The target was a RusA family crossover junction endodeoxyribonuclease from Streptococcus, or possibly one domain of it. Its binding site comprised a helical stretch and neighboring loops, and the binder was a 113-residue nanobody, numbered sequentially rather than by an antibody scheme. All structures and changes in binding were computed, not measured.

Target sequence: MKLTLNIEPKPQSRPRLAVVRGRASAYEKNDMRLWRRQCALLVRNQWKGKKHDAALKVKATFYIKPTKQLLNTKYKRPMLEAETIPVATLPDTDNYIKSLFDSISDAGCVWTDDGRVSEIWAKKVYSLNPRIEVEIEELHE

Starting nanobody: QVQLQESGGGLVQAGGSLRLSCAASGNILSLYLVGWYRQAPGKEREFVAAIFSTGSTDYADSVKGRFTISRDNAKNTVYLQMNSLKPEDTAVYYCASFGLRYWGQGTQVTVSS

Backbone model:
């Protein structure tokens, strides 16, 4: 099943550290928490499949807004419009996967937990239409 | 180039009502999730309510049953009807869209006891 999440991709941020009752504790930054709620709502609204309890394959494409420099580079515009320019800079792709998977888990309708994901295919590309596209399907043994 | 503008804030007594509006330039509200968020002095910004292009809604537990989010696609506007207001609802209210990329400037809501 394929989802198109009309949200600007956000990489997992480092948690904040605090001292609570004399011990260090980690908590999520506010902007990350708000983003995850929005992403989870988009997943919940679009998901029409069953809740998976079997091994899964996930294919994710993160469509990243272009830099100012890329927007001003006229000869690259056709490739930008074709969404064929890979993002080869920070933030790392695994941080985008982490925030997406946490949001899918929070949605509560897709899988029993993300431990069911045995295969991940992911890429990040520049796009004039930032979004996340994700396909989720059961693996056959 | 998308601009969001909130309006409808003000001073109201506890138990009263206000209706906030979020107007957008462009067609962004018909395509994306639109949300209301609020920030009280000294506190972090928190989620209030959201509406999808399909009309589905979600609310923070603290406002369920008192606040209603709605949209008018012809006017490219999202509304937040706030009933049974409490002093704890005092905050600057922001609308946001497109995964929190676009924010309005905020409108002050003050609920007196």
């Amino acid at each position: 099943m394929k989802l198109t999440l009309n949200i600007e991709p956000k990489p997992q941020s480092r948690p904040r550290l605090a001292v609570v009752r004399g011990r260090a504790s980690a908590y999520e930054k506010n902007d990350m928490r708000l983003w995850r709620r929005q992403c989870a709502l988009l997943v919940r609204n679009q998901w029409k499949g069953k809740k998976h309890d079997a091994a899964l394959k996930v294919k994710a494409t993160f469509y990243i807004k272009p830099t100012k420099q890329l927007l001003n580079t006229k000869y690259k515009r056709p490739m930008l419009e074709a969404e064929t320019i890979p993002v080869a800079t920070l933030p790392d792709t695994d941080n985008y996967i982490k925030s997406l998977f946490d949001s899918i888990s929070d949605a509560g309708c897709v899988w029993t937990d993300d431990g069911r994901v045995s295969e991940i295919w992911a890429k990040k590309v520049y796009s004039l239409n930032p979004r996340i596209e994700v396909e989720i399907e059961e693996l056959h043994e | 180039q998308v601009q969001l503008q909130e309006s409808g804030g003000g001073l109201v007594q506890a138990g009263g009502s206000l209706r906030l509006s979020c107007a957008a330039s462009g067609n962004i509200l018909s395509l994306y999730l639109v949300g209301w968020y609020r920030q009280a002095p000294g506190k972090e910004r928190e989620f209030v309510a959201a509406i999808f292009s399909t009309g589905s809604t979600d609310y923070a537990d603290s406002v369920k049953g008192r606040f209603t989010i709605s949209r008018d696609n012809a006017k490219n506007t999202v509304y937040l009807q706030m009933n049974s207001l409490k002093p704890e609802d005092t905050a600057v209210y922001y609308c946001a869209s497109f995964g929190l990329r676009y924010w309005g400037q905020g409108t002050q809501v003050t609920v007196s006891s």

The target's helical stretch ran from Asn30 to Asn45, and its loops contributed Asn6, Ile7, Glu8, Lys65, Asn129 and Pro130. In the starting model, the nanobody's framework met target Asn30, Arg33, Leu34, Arg37 and Gln38, while CDR2 lay over target Leu41, Leu42 and Asn45. CDR1 and CDR3 each reached both the helix and the loops. Every candidate was built from the best design so far and compared with it.

The first candidate, Phe98Asp with Arg101Gly in CDR3, was inferior to the starting design by the score. Phe98 had rested against target Pro130, and Arg101 against target Glu8, close to the like-charged Lys65. The candidate could not be placed reliably. A new carboxylate near Glu8 may have been unfavorable, but the substitutions were not separated.

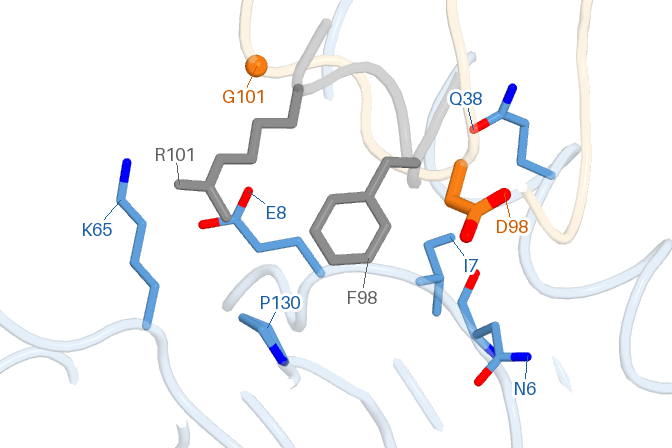
Phe98Asp and Arg101Gly are overlaid on the earlier pose near target Glu8, Lys65 and Pro130, with old side chains gray, new ones orange and target residues blue. Here and below, any dashes link polar atoms that lie close in one sampled model; some don't hold up in repeat predictions, and the text doesn't count them.

Leu31Trp in CDR1, combined with Gly99Pro in CDR3, was expected to give a much weaker binder. Leu31 had made no consistent contact, whereas Gly99 had grazed target Ile7, Glu8, Trp35 and Gln38. No dependable pose emerged. Proline fills space and removes a backbone NH, either of which might have mattered here, although the tryptophan could also have contributed.

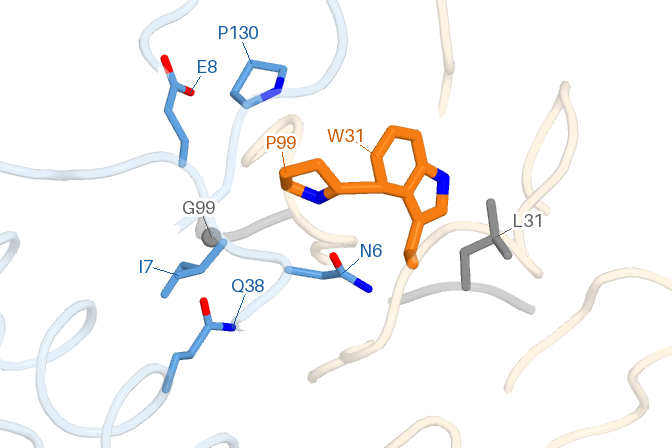
Gly99Pro and Leu31Trp are overlaid on the earlier pose near target Asn6, Ile7, Glu8 and Gln38.

With Leu29Arg in CDR1 and Phe98Asn in CDR3, the candidate was superior by the score, and both substitutions were carried forward. Position 29 made no persistent contact before or after, and Asn98 gave up the phenylalanine's contact with target Pro130. The contacts therefore did not explain the gain.

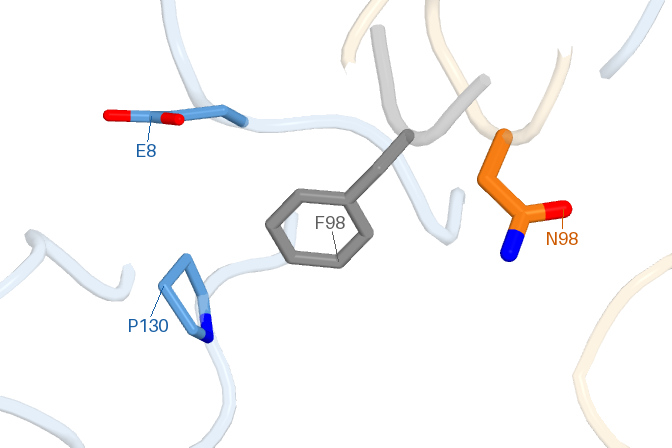
Phe98Asn is shown with target Glu8 and Pro130.

Leu33Ile in CDR1 left the score essentially unchanged and was not retained. Leucine had lain against target Gln38 and Leu42, while isoleucine kept only Gln38. An aliphatic side chain of equal size apparently sufficed despite its different branching.

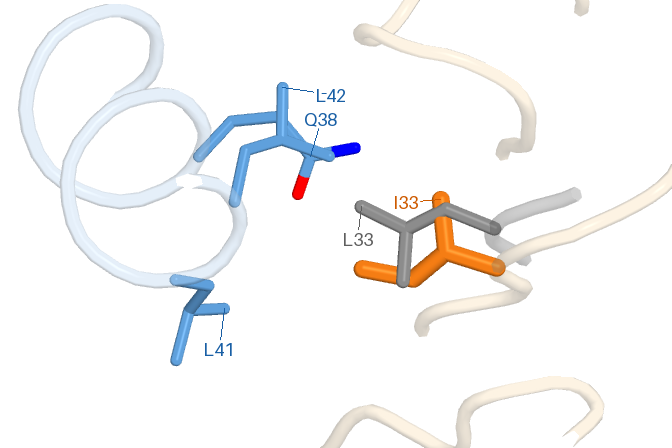
Leu33Ile is shown with target Gln38, Leu41 and Leu42.

The pairing of Thr54Ser in CDR2 with Leu100Val in CDR3 was markedly inferior by the score. Thr54 had only brushed target Asn45, but Leu100 had sat against target Leu34 and Gln38. The binding mode became uncertain. Valine, one carbon shorter, may have failed to span that surface, though neither substitution was tested alone.

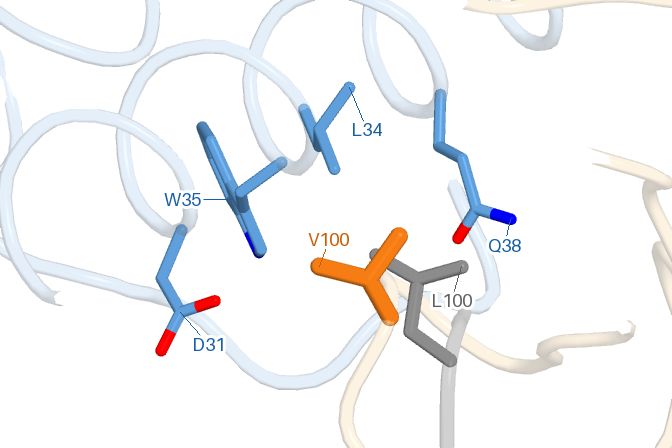
Leu100Val is shown with target Asp31, Leu34, Trp35 and Gln38.

Val34Ile in CDR1 and Ser53Thr in CDR2 together yielded a predicted stronger binder, which became the best design so far. Neither position consistently touched the target in either form, but the backbone of binder Gly99 gained a hydrogen bond to target Gln38. The slightly larger side chains may have acted indirectly, by adjusting the nanobody's loops.

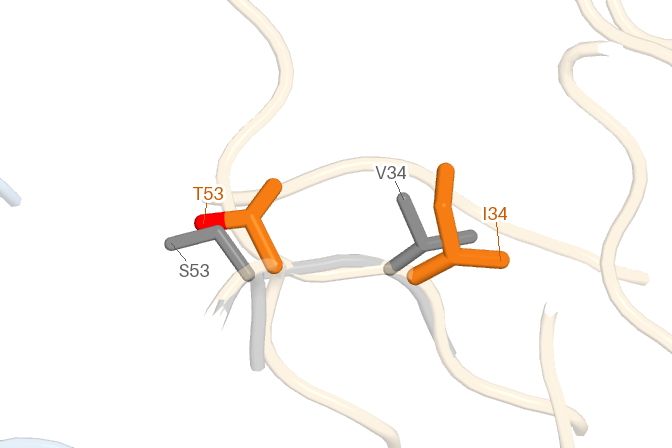
Val34Ile and Ser53Thr are shown, with no target residue near enough to be drawn.

A candidate carrying Leu33Gly in CDR1 and Ser56Tyr in CDR2 was expected to bind far more weakly. Leu33 had covered target Gln38, and Ser56 had lain at the edge of target Asn45. The complex could not be modelled with confidence. Glycine may have left a gap, tyrosine may have crowded the helix, or both.

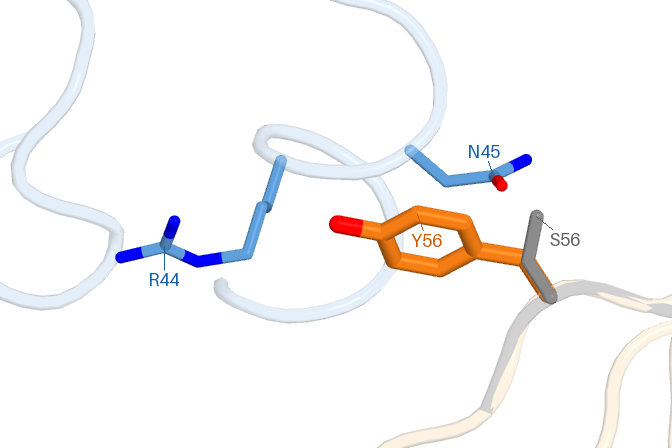
Ser56Tyr is overlaid on the earlier pose beside target Arg44 and Asn45.

Leu33Ser in CDR1 with Leu100Gln in CDR3 was greatly inferior by the score. Both leucines had contacted target Gln38, and Leu100 had also met target Leu34. No reliable pose was found. Replacing both with polar residues probably weakened the nonpolar packing around Gln38, but their separate effects were unknown.

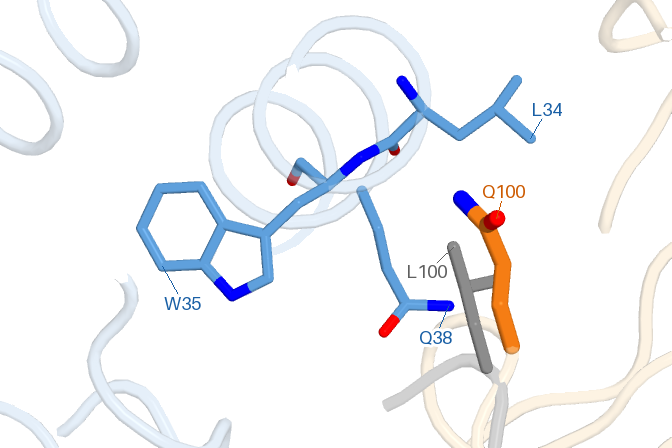
Leu100Gln is overlaid on the earlier pose near target Leu34, Trp35 and Gln38.

The single CDR3 substitution Gly99Tyr produced a much weaker predicted binder. The glycine backbone had hydrogen-bonded to target Gln38, whereas the tyrosine candidate had no well-defined placement. This loss belonged to position 99 alone, suggesting that it lacked room for a ring or needed a backbone conformation favored by glycine.

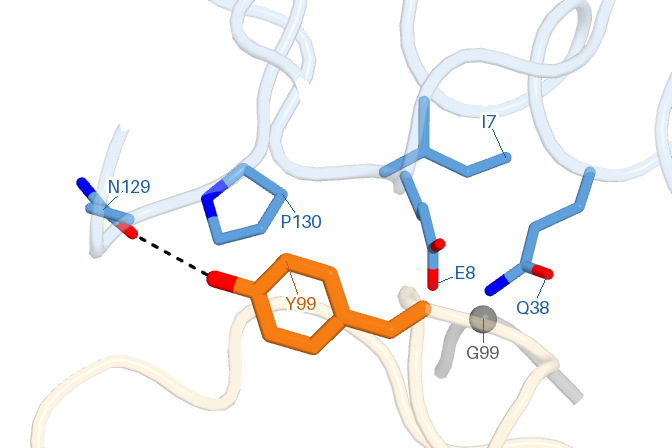
Gly99Tyr is shown with target Ile7, Glu8, Gln38, Asn129 and Pro130.

Phe52Ile in CDR2 was far superior by the score and was carried forward. Isoleucine contacted the same target residues as phenylalanine: Leu41, Leu42 and Asn45. Elsewhere, binder Arg29 gained contact with target Asn129, and binder Leu33 with target Leu42. Binder Tyr32 exchanged a hydrogen bond to the backbone of target Asn6 for one to target Asn45. The compact side chain probably fitted the leucine patch better than a flat ring, letting CDR1 settle against the target.

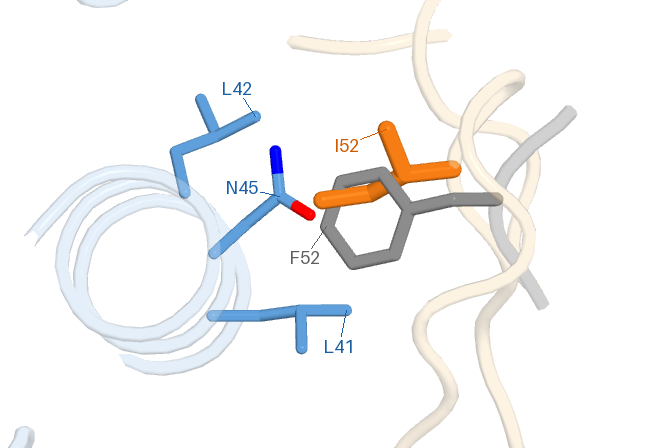
Phe52Ile is shown with target Leu41, Leu42 and Asn45.

Arg29Lys in CDR1 made no appreciable difference to the score and was set aside. Arginine had touched and hydrogen-bonded to target Asn129, while lysine found no lasting partner. Binder Tyr32 also lost its contacts with target Leu42 and Asn45. These interactions evidently contributed little individually.

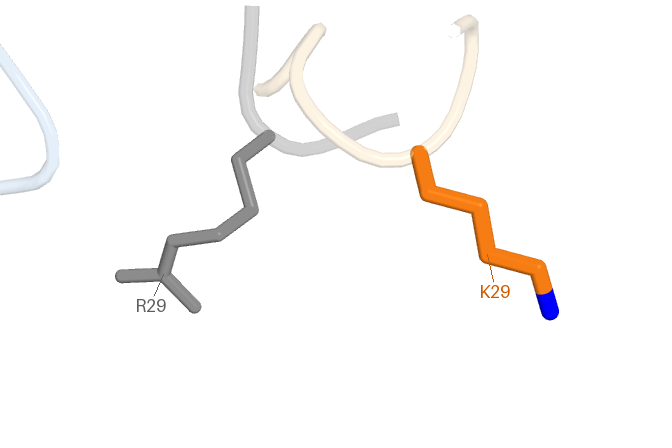
Arg29Lys is shown with the old binder overlaid on the new pose and no target residue within drawing range.

Asn98His with Leu100Ile, both in CDR3, was expected to bind about equally well and was not adopted. Asn98 had hydrogen-bonded to the backbone of target Asn6. Histidine instead lay against target Ile7, Glu8 and Pro130, hydrogen-bonding to the backbones of Glu8 and Pro130. Position 100 shifted from target Leu34, Trp35 and Gln38 to Lys10, Asp31 and Trp35. Binder Ser97 and Gly99 lost their backbone bonds to target Gln38, so gains on the loops may have offset losses on the helix.

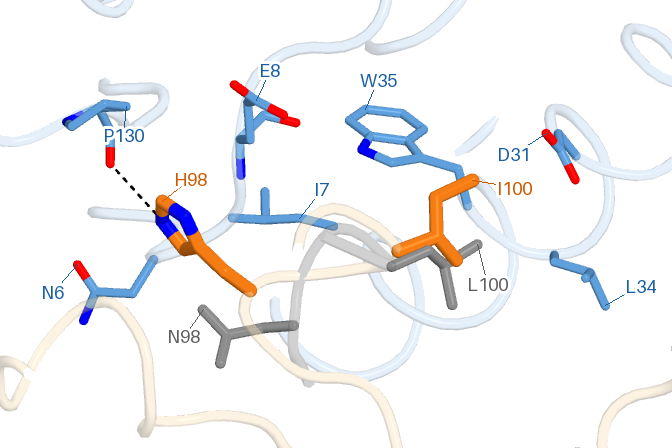
Leu100Ile and Asn98His are shown with target Asn6, Ile7, Glu8, Leu34, Trp35 and Pro130.

Combining Arg29His in CDR1 with Ile52Arg in CDR2 gave a candidate far inferior by the score. Arg29 had engaged target Asn129, and Ile52 had covered target Leu41, Leu42 and Asn45. The new pose was unreliable. Since lysine had been tolerated at position 29, the likelier cause was the long, charged arginine on a hydrophobic patch near target Arg44.

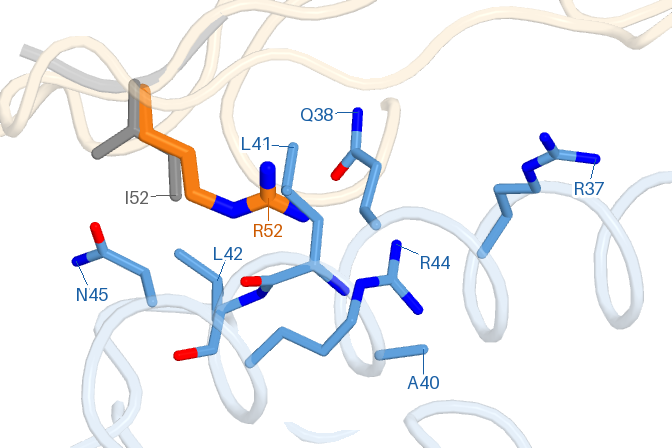
Ile52Arg is overlaid on the earlier pose near target Leu41, Leu42, Arg44 and Asn45.

Arg29Met in CDR1 and Arg101Ser in CDR3 together left predicted binding much the same, and neither was kept. Position 29 moved from target Asn129 to Asn6. Ser101 replaced the arginine's like-charge approach to target Lys65 with a hydrogen bond to target Glu8. Relieving that apparent repulsion brought no net benefit in this pairing.

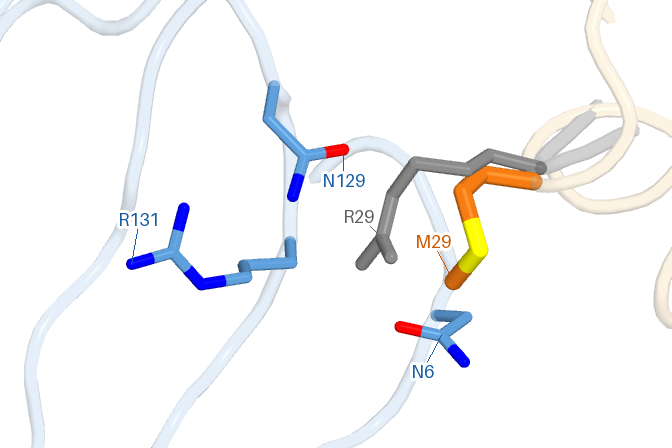
Arg29Met is shown with target Asn6, Asn129 and Arg131.

The candidate with Thr54Ser in CDR2 and Asn98Gln in CDR3 was roughly equivalent by the score and was not retained. Serine preserved the threonine's hydrogen bond to target Asn45. Glutamine traded the bond to the backbone of target Asn6 for contact with target Ile7, and binder Arg29 no longer rested on target Asn129. Tolerance of Thr54Ser here pointed to Leu100Val as the likelier cause of their earlier joint loss.

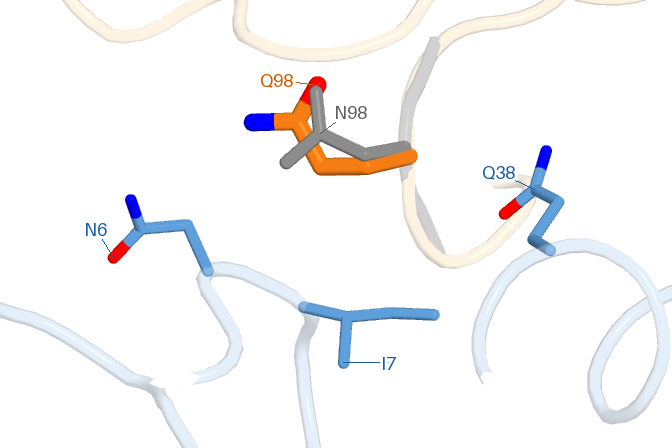
Asn98Gln is shown with target Asn6, Ile7 and Gln38.

Tyr59Gln in CDR2 with Gly99Thr in CDR3 was expected to be a substantially weaker binder. Position 59 kept its backbone hydrogen bond to target Arg37, but Thr99 lost the glycine's bond to target Gln38 and only skimmed that residue. Binder Arg29 and Tyr32 also lost contacts. Threonine was the more probable cause, consistent with the other replacements of Gly99.

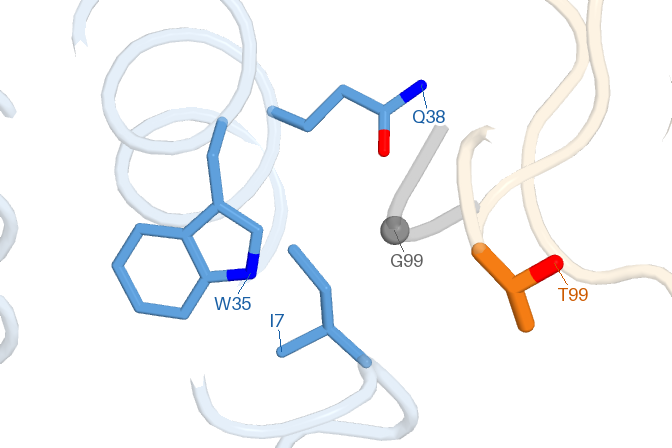
Gly99Thr is shown with target Ile7, Trp35 and Gln38.

Thr57Met in CDR2 and Arg101Gln in CDR3 had no clear joint effect on the score and were not kept. Position 57 remained marginally in touch with target Leu41, while Gln101 left target Lys65 and grazed Glu8. Binder Arg29 lost its packing against target Asn129, and binder Tyr32 its contacts with target Leu42 and Asn45. Both substituted positions appeared peripheral.

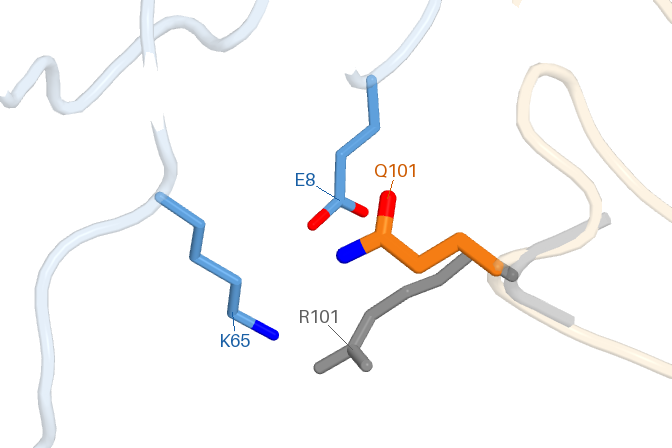
Arg101Gln is shown with target Glu8 and Lys65.

Ile52Leu in CDR2 with Asn98Gly in CDR3 was inferior by the score. Leucine kept target Leu41 and Asn45 but lost Leu42, and glycine gave up the hydrogen bond to the backbone of target Asn6. Binder Arg101 gained contact with target Glu8, but binder Ser56 no longer packed against target Asn45, and binder Ser97 and Gly99 lost their bonds to target Gln38. Poorer coverage of the leucine patch, a looser CDR3, or both could have been responsible.

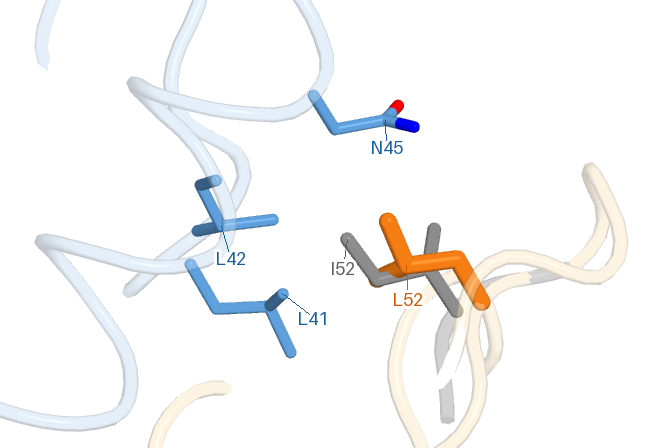
Ile52Leu is shown with target Leu41, Leu42 and Asn45.

The overall best design carried Leu29Arg, Val34Ile, Phe52Ile, Ser53Thr and Phe98Asn. It had a confidently modelled interface and was expected to be a far stronger binder than the starting nanobody.

Final nanobody: QVQLQESGGGLVQAGGSLRLSCAASGNIRSLYLIGWYRQAPGKEREFVAAIITTGSTDYADSVKGRFTISRDNAKNTVYLQMNSLKPEDTAVYYCASNGLRYWGQGTQVTVSS

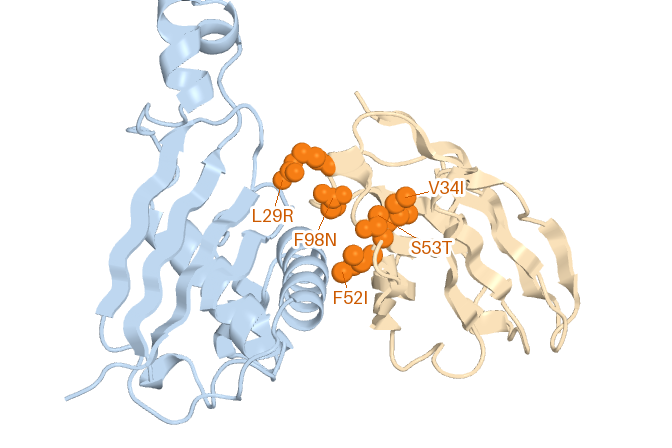
The final complex is shown with the target pale blue, the binder pale orange and side chains that differ from the start as orange spheres.

Overall, the predictions favored a binder that fitted closely along the target's helix. The clearest preferences were isoleucine at binder position 52, against target Leu41, Leu42 and Asn45, and glycine at 99, with its backbone bonded to target Gln38. Leucine-sized aliphatic side chains appeared to suit binder positions 33 and 100, which together covered target Leu34, Trp35, Gln38 and Leu42. Small hydroxyl-bearing residues at binder positions 54 and 56 supplied hydrogen bonds to target Asn45, and binder Ile34 and Thr53 were favored as a pair without direct contact.

Binder Asp58 formed salt bridges with target Arg37 and Arg44, and framework residues Tyr37, Glu44, Arg45 and Phe47 lined the helix, but none was varied, so their importance was untested. Binder positions 29, 57 and 101 accepted other residues, as did 98, where asparagine, histidine and glutamine all appeared in comparable designs.

The predictions most clearly disfavored a side chain at binder position 99 and preferred isoleucine to phenylalanine at 52. On the weaker evidence of paired substitutions, they also argued against arginine at 52, smaller or polar residues at 33 and 100, a bulky ring at 56, and aspartate or glycine at 98.